A minibinder against a Bacteroidales LytTR family regulator

An exposed tyrosine on a beta strand marked the binding site on this target, a LytTR family transcriptional regulator from a Bacteroidales bacterium. Around it lay a surface built mostly of strands, with a mix of hydrophobic, polar and charged side chains. All structures and outcomes described here were computed, and none was measured.

Target sequence: MYRVETNTNNQRIAVRTQTGINVLNINTIIYCKGEGRYTFIYLNNNKHIVVSKLLKDIELVLPLDIFYRIHKSYLINLDYVKELNRLKEKTITLKDDTKLKLSCRRQPMFYKKLLTKVTML

Starting minibinder, 77 residues: DENEDRPLTLAEGLELKRLMKKNGVENVSVEEKDGTIYLRHTVNGERFVHTDPGMLRALLRHYRREYAKLKAKEAAQ

In silico complex, binder last:
């Protein structure tokens, strides 16, 4: 393949709201948190919106090479991972300094996916 | 409260407004009309209106937790 890569970070999603349709570039999404029948979508400017969608439904429409479900309640953008703390309880720190728990079952695949995004020194 | 879909009281709406303002949310307003709470705010230049009680309660729970985290951080310093 002569084109090395496509710019998948330009993908956009549409969110239906009471005022209409809001379009988000997925590269502005740091993570999503499920809250009952609602999902909080956290943006890279320390703001969030709330949508009437289950976290699993949002997970299905976002690209799997960028987003990963690290916990029943958290779907993160791998491009915003700042730190993985492997002491005691595994936690992931995102670039906005948010700390989220990583489920034990999800640790091996999370590490594998993270390494597709970064180079280990 | 066991009923997520019951309307918010004006007091609950005003608490939500106060907590959102403390969290730096732009242009927050709360209006009660005919027993319905209208929460309006701005995210990235876009206006949002929320009237669904379930969503308003999710927001209220969220901002109560953020306030509790702030209080815990202050106590640890």
């Amino acid at each position: 393949m002569y084109r090395v890569e496509t710019n998948t970070n330009n993908q956009r999603i549409a969110v239906r709201t009471q005022t209409g349709i809001n379009v988000l570039n997925i590269n502005t999404i740091i993570y999503c948190k499920g809250e009952g029948r609602y999902t909080f979508i956290y943006l890279n400017n320390n703001k969030h919106i709330v949508v009437s969608k289950l976290l699993k439904d949002i997970e299905l429409v976002l690209p799997l090479d960028i987003f990963y479900r690290i916990h029943k309640s958290y779907l993160i953008n791998l491009d915003y991972v700042k730190e993985l703390n492997r002491l005691k309880e595994k936690t992931i720190t995102l670039k906005d300094d948010t700390k989220l728990k990583l489920s034990c079952r999800r640790q091996p695949m999370f590490y594998k996916k993270l390494l597709t995004k970064v180079t280990m020194l | 409260d066991e009923n997520e879909d019951r309307p918010l009281t004006l007091a609950e709406g005003l608490e939500l407004k106060r907590l959102m303002k403390k969290n730096g949310v732009e242009n927050v307003s709360v209006e009660e009309k005919d027993g319905t709470i209208y929460l309006r705010h701005t995210v990235n230049g876009e206006r949002f209106v929320h009237t669904d009680p379930g969503m308003l309660r999710a927001l209220l729970r969220h901002y109560r937790r953020e306030y509790a985290k702030l209080k815990a951080k202050e106590a640890a310093q």

In the starting model, the binder's second helix lay against that tyrosine, Y38, and the neighbouring target residues F40 and V50. The binder's third strand placed F48 against target T17, N22 and I49. Binder D5, E26 and R65 formed salt bridges with target R37, K47 and E35, respectively.

The first design carried A58->F, and in a word its predicted binding was better. In the second helix, alanine had touched only target Y38, whereas phenylalanine reached E35, Y38, F40 and V50. Binder G24 and G54 gained backbone hydrogen bonds to target K47 and Y38, while T51 and D52 lost their bonds to target Q18 and Y38. The ring probably helped by covering more of the hydrophobic patch, and it was carried forward.

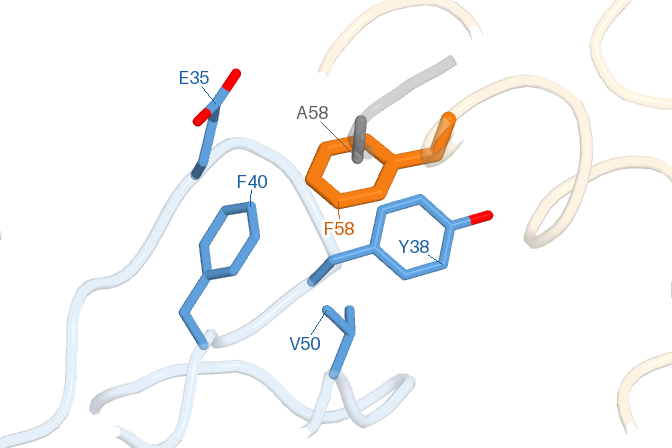
A58->F beside target E35, Y38, F40 and V50, with the old side chain gray, the new one orange and target residues blue. Throughout, dashed lines are the polar contacts of just the one model drawn; some don't hold up in repeat predictions, and the text doesn't count them.

Introduced into the best design so far, V43->L/F58->Y produced a large loss in predicted binding. V43, in the second strand, had rested on target I49, and F58 on the Y38 patch, but the variant could not be placed reliably. Burying a hydroxyl may have been costly, though the leucine could also have been responsible.

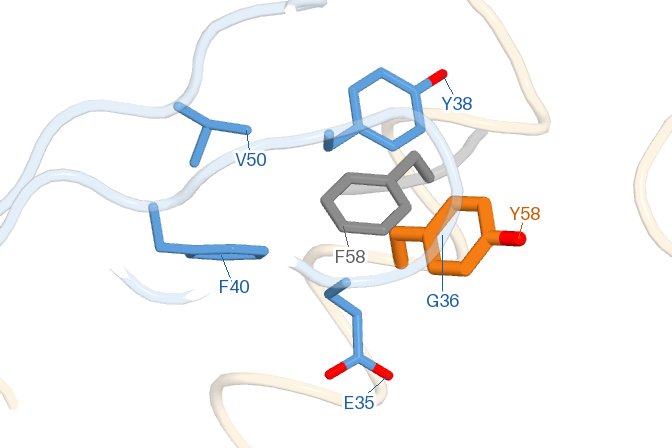
F58->Y with target E35, Y38, F40 and V50.

The pair T51->L/F58->S greatly weakened modelled binding. Binder loop residue T51 had only grazed target Q18, so I suspect that trading the F58 ring for a small polar group mattered more. The mutations were not separated, however, and no dependable pose emerged.

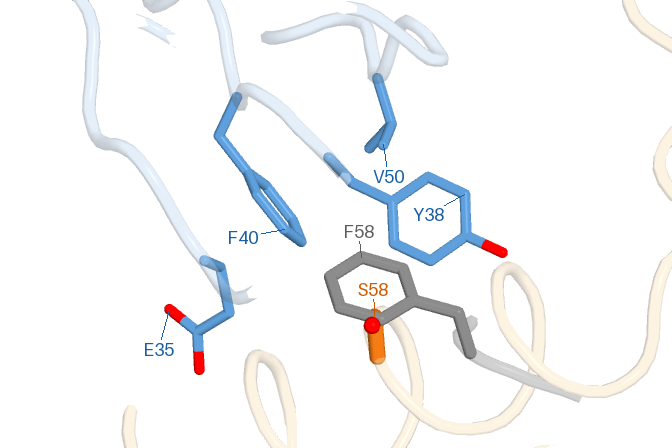
F58->S with target E35, Y38, F40 and V50.

For L59->W, I would sum up the prediction as far worse. This helix leucine had sat against target V50, and with tryptophan the binder's placement became uncertain. An indole may simply have been too large for the space.

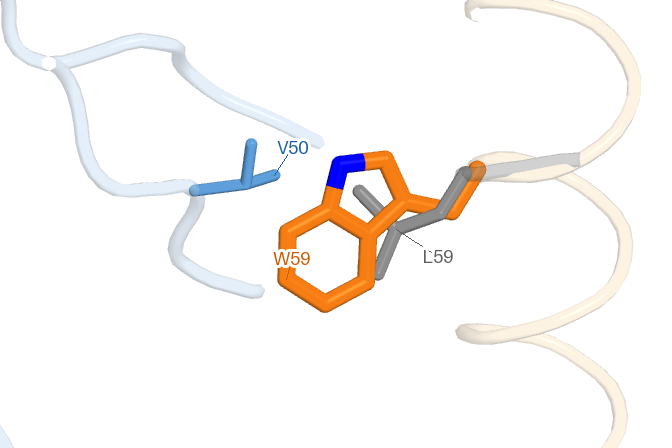
L59->W laid onto the earlier design's pose, beside target V50.

Putting N44->R into the best design so far brought a steep drop in predicted binding. The binder's loop asparagine had hydrogen-bonded to target N45. Arginine instead lay against target T28, L43 and N45 and bonded to the target's own N44, while binder T51 regained a bond to Q18. These added contacts did not explain the loss.

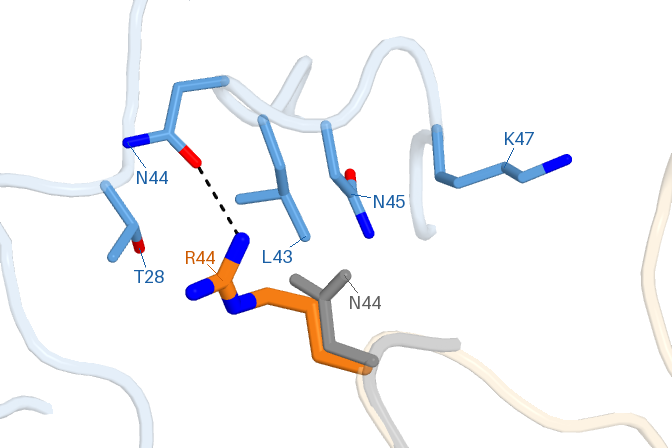
Binder N44->R with target T28, L43, N44 and N45.

In the second helix, Y63->H sharply weakened predicted binding. Tyrosine had both leaned on target H48 and hydrogen-bonded to it, and the variant had no trustworthy pose. The shorter histidine perhaps could not span that distance.

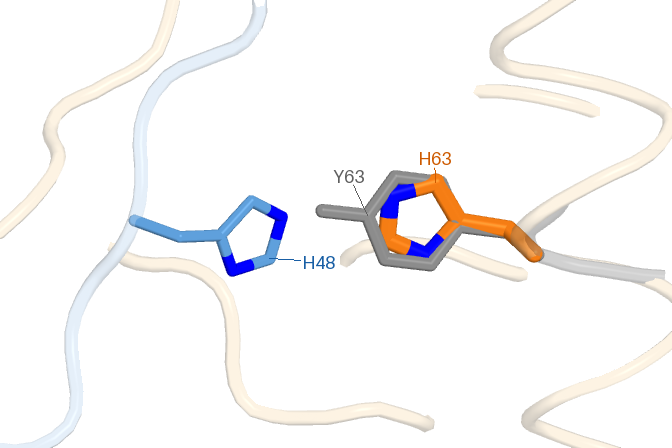
Y63->H laid onto the earlier design's pose, beside target H48.

The computed verdict on R65->F was worse. This helix arginine had paired with target E35, whereas phenylalanine found no lasting partner. Binder T51 gained a hydrogen bond to target Q18, apparently too little to offset the lost salt bridge.

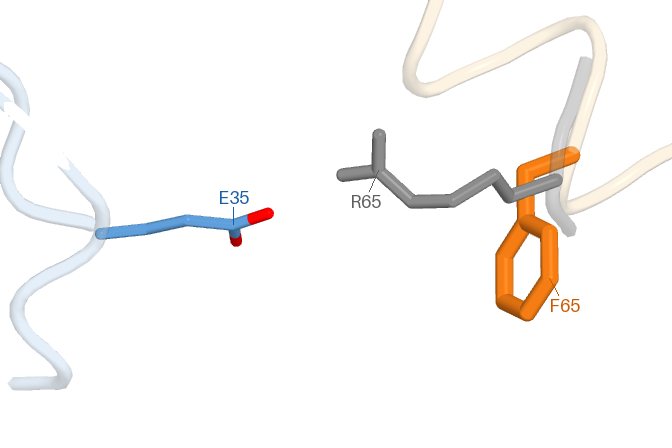
R65->F with target E35.

Introducing F58->P caused a large loss in modelled binding. The ring that had covered the target's Y38 patch was gone, and the complex was no longer predicted with confidence. Proline, which lacks a backbone amide hydrogen, may also have disturbed the helix.

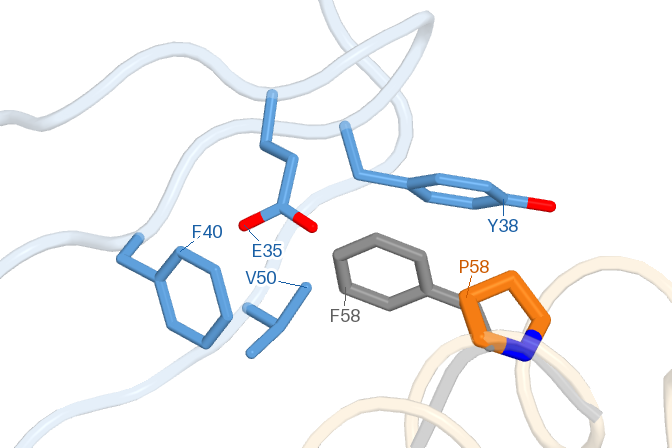
F58->P laid onto the earlier design's pose, with target E35, Y38, F40 and V50.

On the third strand, F48->L weakened predicted binding severely. Phenylalanine had contacted target T17, N22 and I49, and with leucine no reliable arrangement was found. Hydrophobicity alone seemed insufficient here without a broad, flat ring.

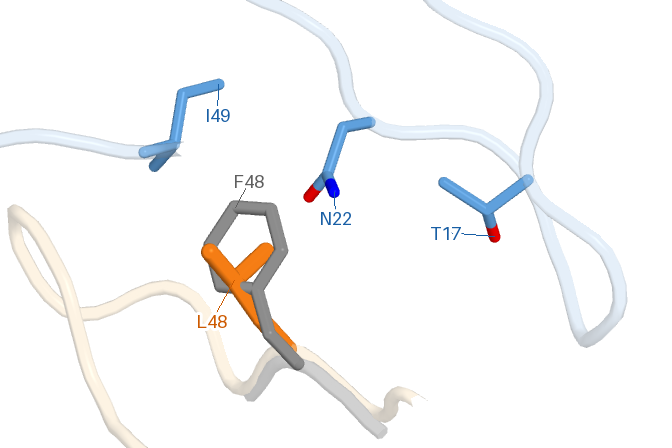
F48->L with target T17, N22 and I49.

In a word, the prediction for R65->H was worse. The salt bridge to target E35 disappeared with no steady contact in its place, although binder T51 again bonded to Q18. Histidine is shorter and mostly uncharged, so this result and the phenylalanine one both suggested a need for a long, positive side chain.

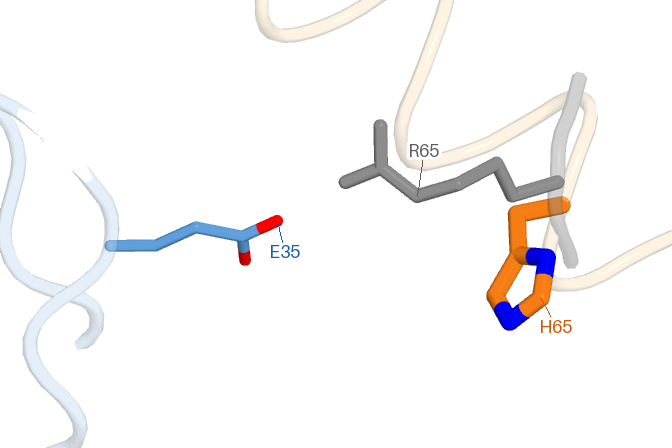
R65->H with target E35.

Added to the best design so far, F48->W/R57->Q produced a large gain in predicted binding. Tryptophan kept the contacts with target T17, N22 and I49 and extended to V15, while binder T51 settled against Q18. Helix position 57 made no consistent target contact before or after. The larger ring was therefore the likelier cause, although it was never tested alone. Both mutations were carried forward with F58.

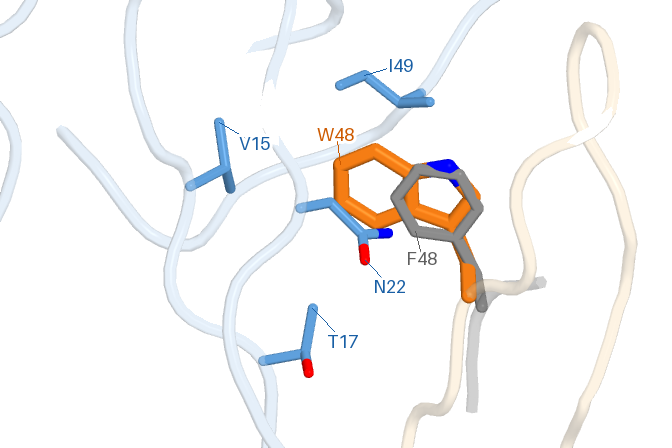
F48->W with target V15, T17, N22 and I49.

Near the binder's N terminus, the loop mutation D5->S weakened predicted binding. Aspartate had formed a salt bridge with target R37, and serine held no steady contact, presumably being too short and lacking the charge.

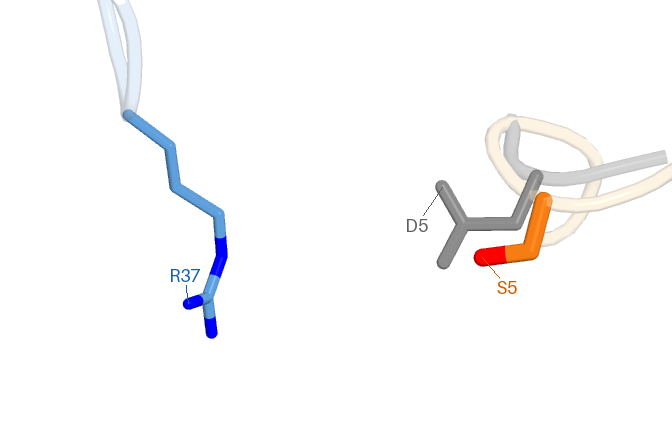
D5->S with target R37.

My summary of V49->L/T51->H would be far worse, as computed. Leucine on the third strand touched target T19 just as valine had, and histidine stayed against Q18 while adding a backbone hydrogen bond to it. Nothing in those contacts accounted for the drop or singled out either mutation.

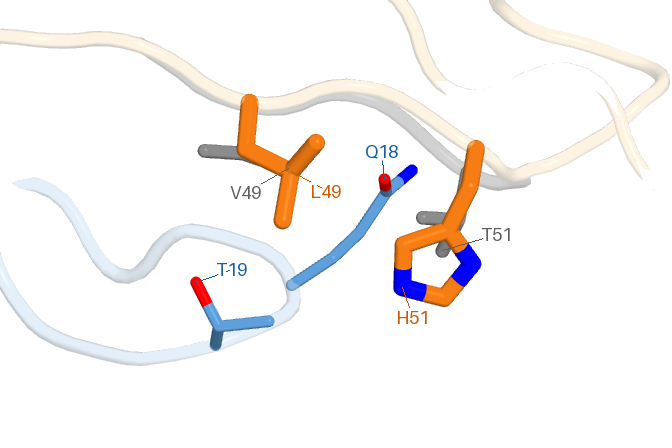
V49->L/T51->H with target Q18 and T19.

Bringing E46->Q into the best design so far gave a gain in predicted binding. The third-strand glutamate had only brushed target N22 and V23. Glutamine packed against N22 and hydrogen-bonded to the V23 backbone, plausibly because its amide can donate a bond where a carboxylate cannot. Binder H62 lost a hydrogen bond to target H48, but the design still came out ahead, and Q46 was kept.

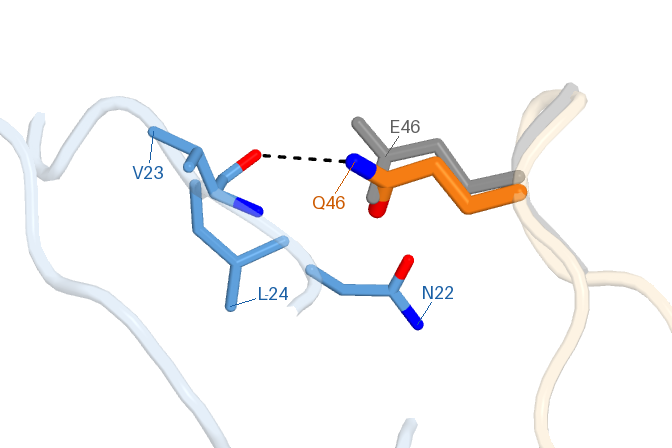
E46->Q with target N22, V23 and L24.

The double helix mutation F58->E/H62->W greatly weakened modelled binding. Both original rings had contacted target F40, and the variant could not be positioned with confidence. Glutamate would have put a negative charge on a hydrophobic patch beside target E35, and tryptophan may have added crowding, but their shares were unresolved.

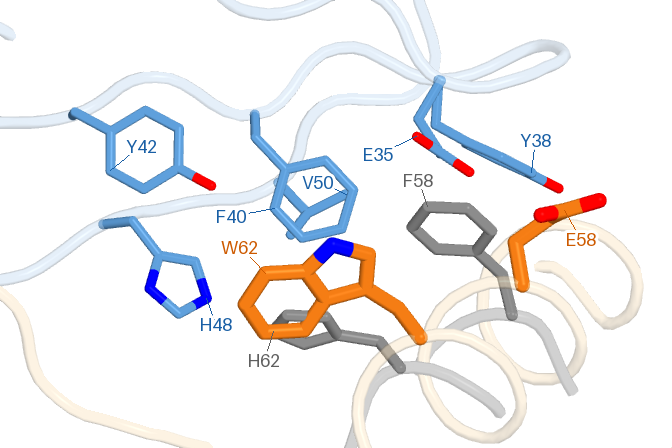
F58->E/H62->W with target E35, Y38, F40, Y42, H48 and V50.

On its own, F58->N came out far worse in the prediction. Asparagine still touched target Y38 and F40 but lost E35 and V50, and new packing of binder Y63 on target H48 did not compensate. This supported the idea that position 58 needed a large nonpolar face.

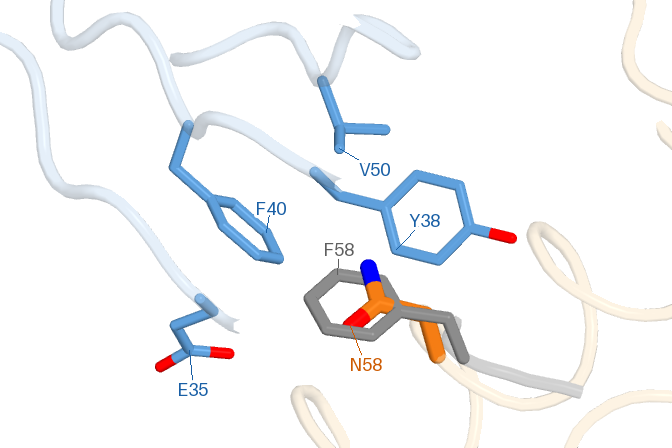
F58->N with target E35, Y38, F40 and V50.

Introduced into the best design so far, W48->Y/T51->S produced about no net change in predicted binding. Tyrosine retained target T17, N22 and I49 but lost V15, and serine kept the hydrogen bond to Q18 without threonine's packing. Reaching V15 thus seemed dispensable, at least in this pairing. Neither mutation was kept.

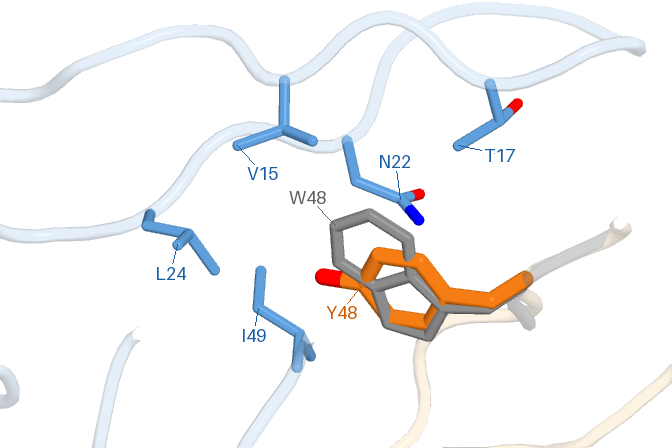
W48->Y with target V15, T17, N22 and I49.

Back in the N-terminal loop, D5->H left predicted binding much as it was. A hydrogen bond to target R37 replaced the salt bridge. Set beside the serine result, this suggested that engaging R37 mattered more than carrying a negative charge. D5 stayed.

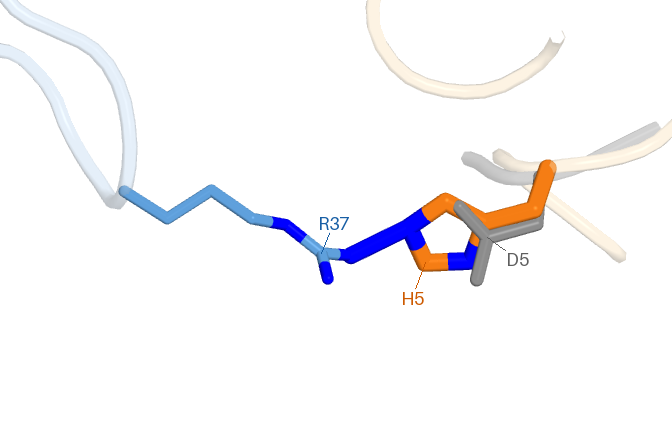
D5->H with target R37.

The best design overall was E46->Q/F48->W/R57->Q/A58->F. Its interface was modelled with confidence, and its predicted binding was far better than that of the start.

Final sequence: DENEDRPLTLAEGLELKRLMKKNGVENVSVEEKDGTIYLRHTVNGQRWVHTDPGMLQFLLRHYRREYAKLKAKEAAQ

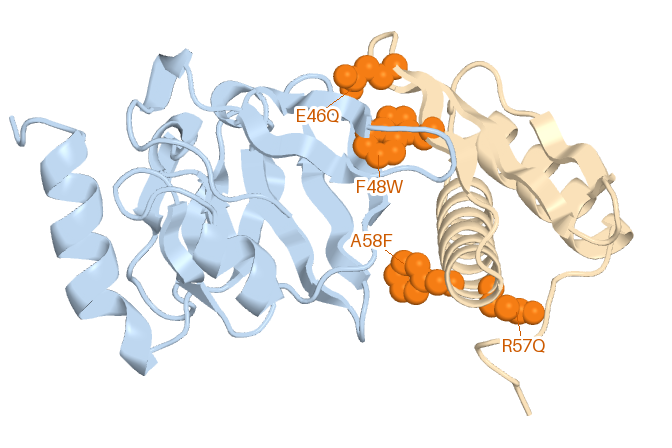
The final complex, with the target pale blue, the binder pale orange and the side chains that differ from the start as orange spheres.

For this target, the predictions favored two aromatic anchors on the binder: phenylalanine at 58 over target Y38, F40 and V50, and a large ring at 48 against target T17, N22 and I49. Tryptophan served at 48, as did tyrosine in combination with S51. Around these anchors they favored glutamine at 46 for the target's V23 backbone, leucine at 59 on V50, tyrosine at 63 on H48, arginine at 65 for E35, asparagine at 44 for N45, and a side chain at 5 able to bond to R37.

They disfavored small, polar or helix-breaking residues at binder position 58, leucine at 48, tryptophan at 59, arginine at 44, histidine at 63 and loss of the charge at 65. Tyrosine and glutamate at 58 fared badly too, though only tested alongside other mutations, as did the V49->L/T51->H pair. Extra contacts alone did not guarantee better predicted binding.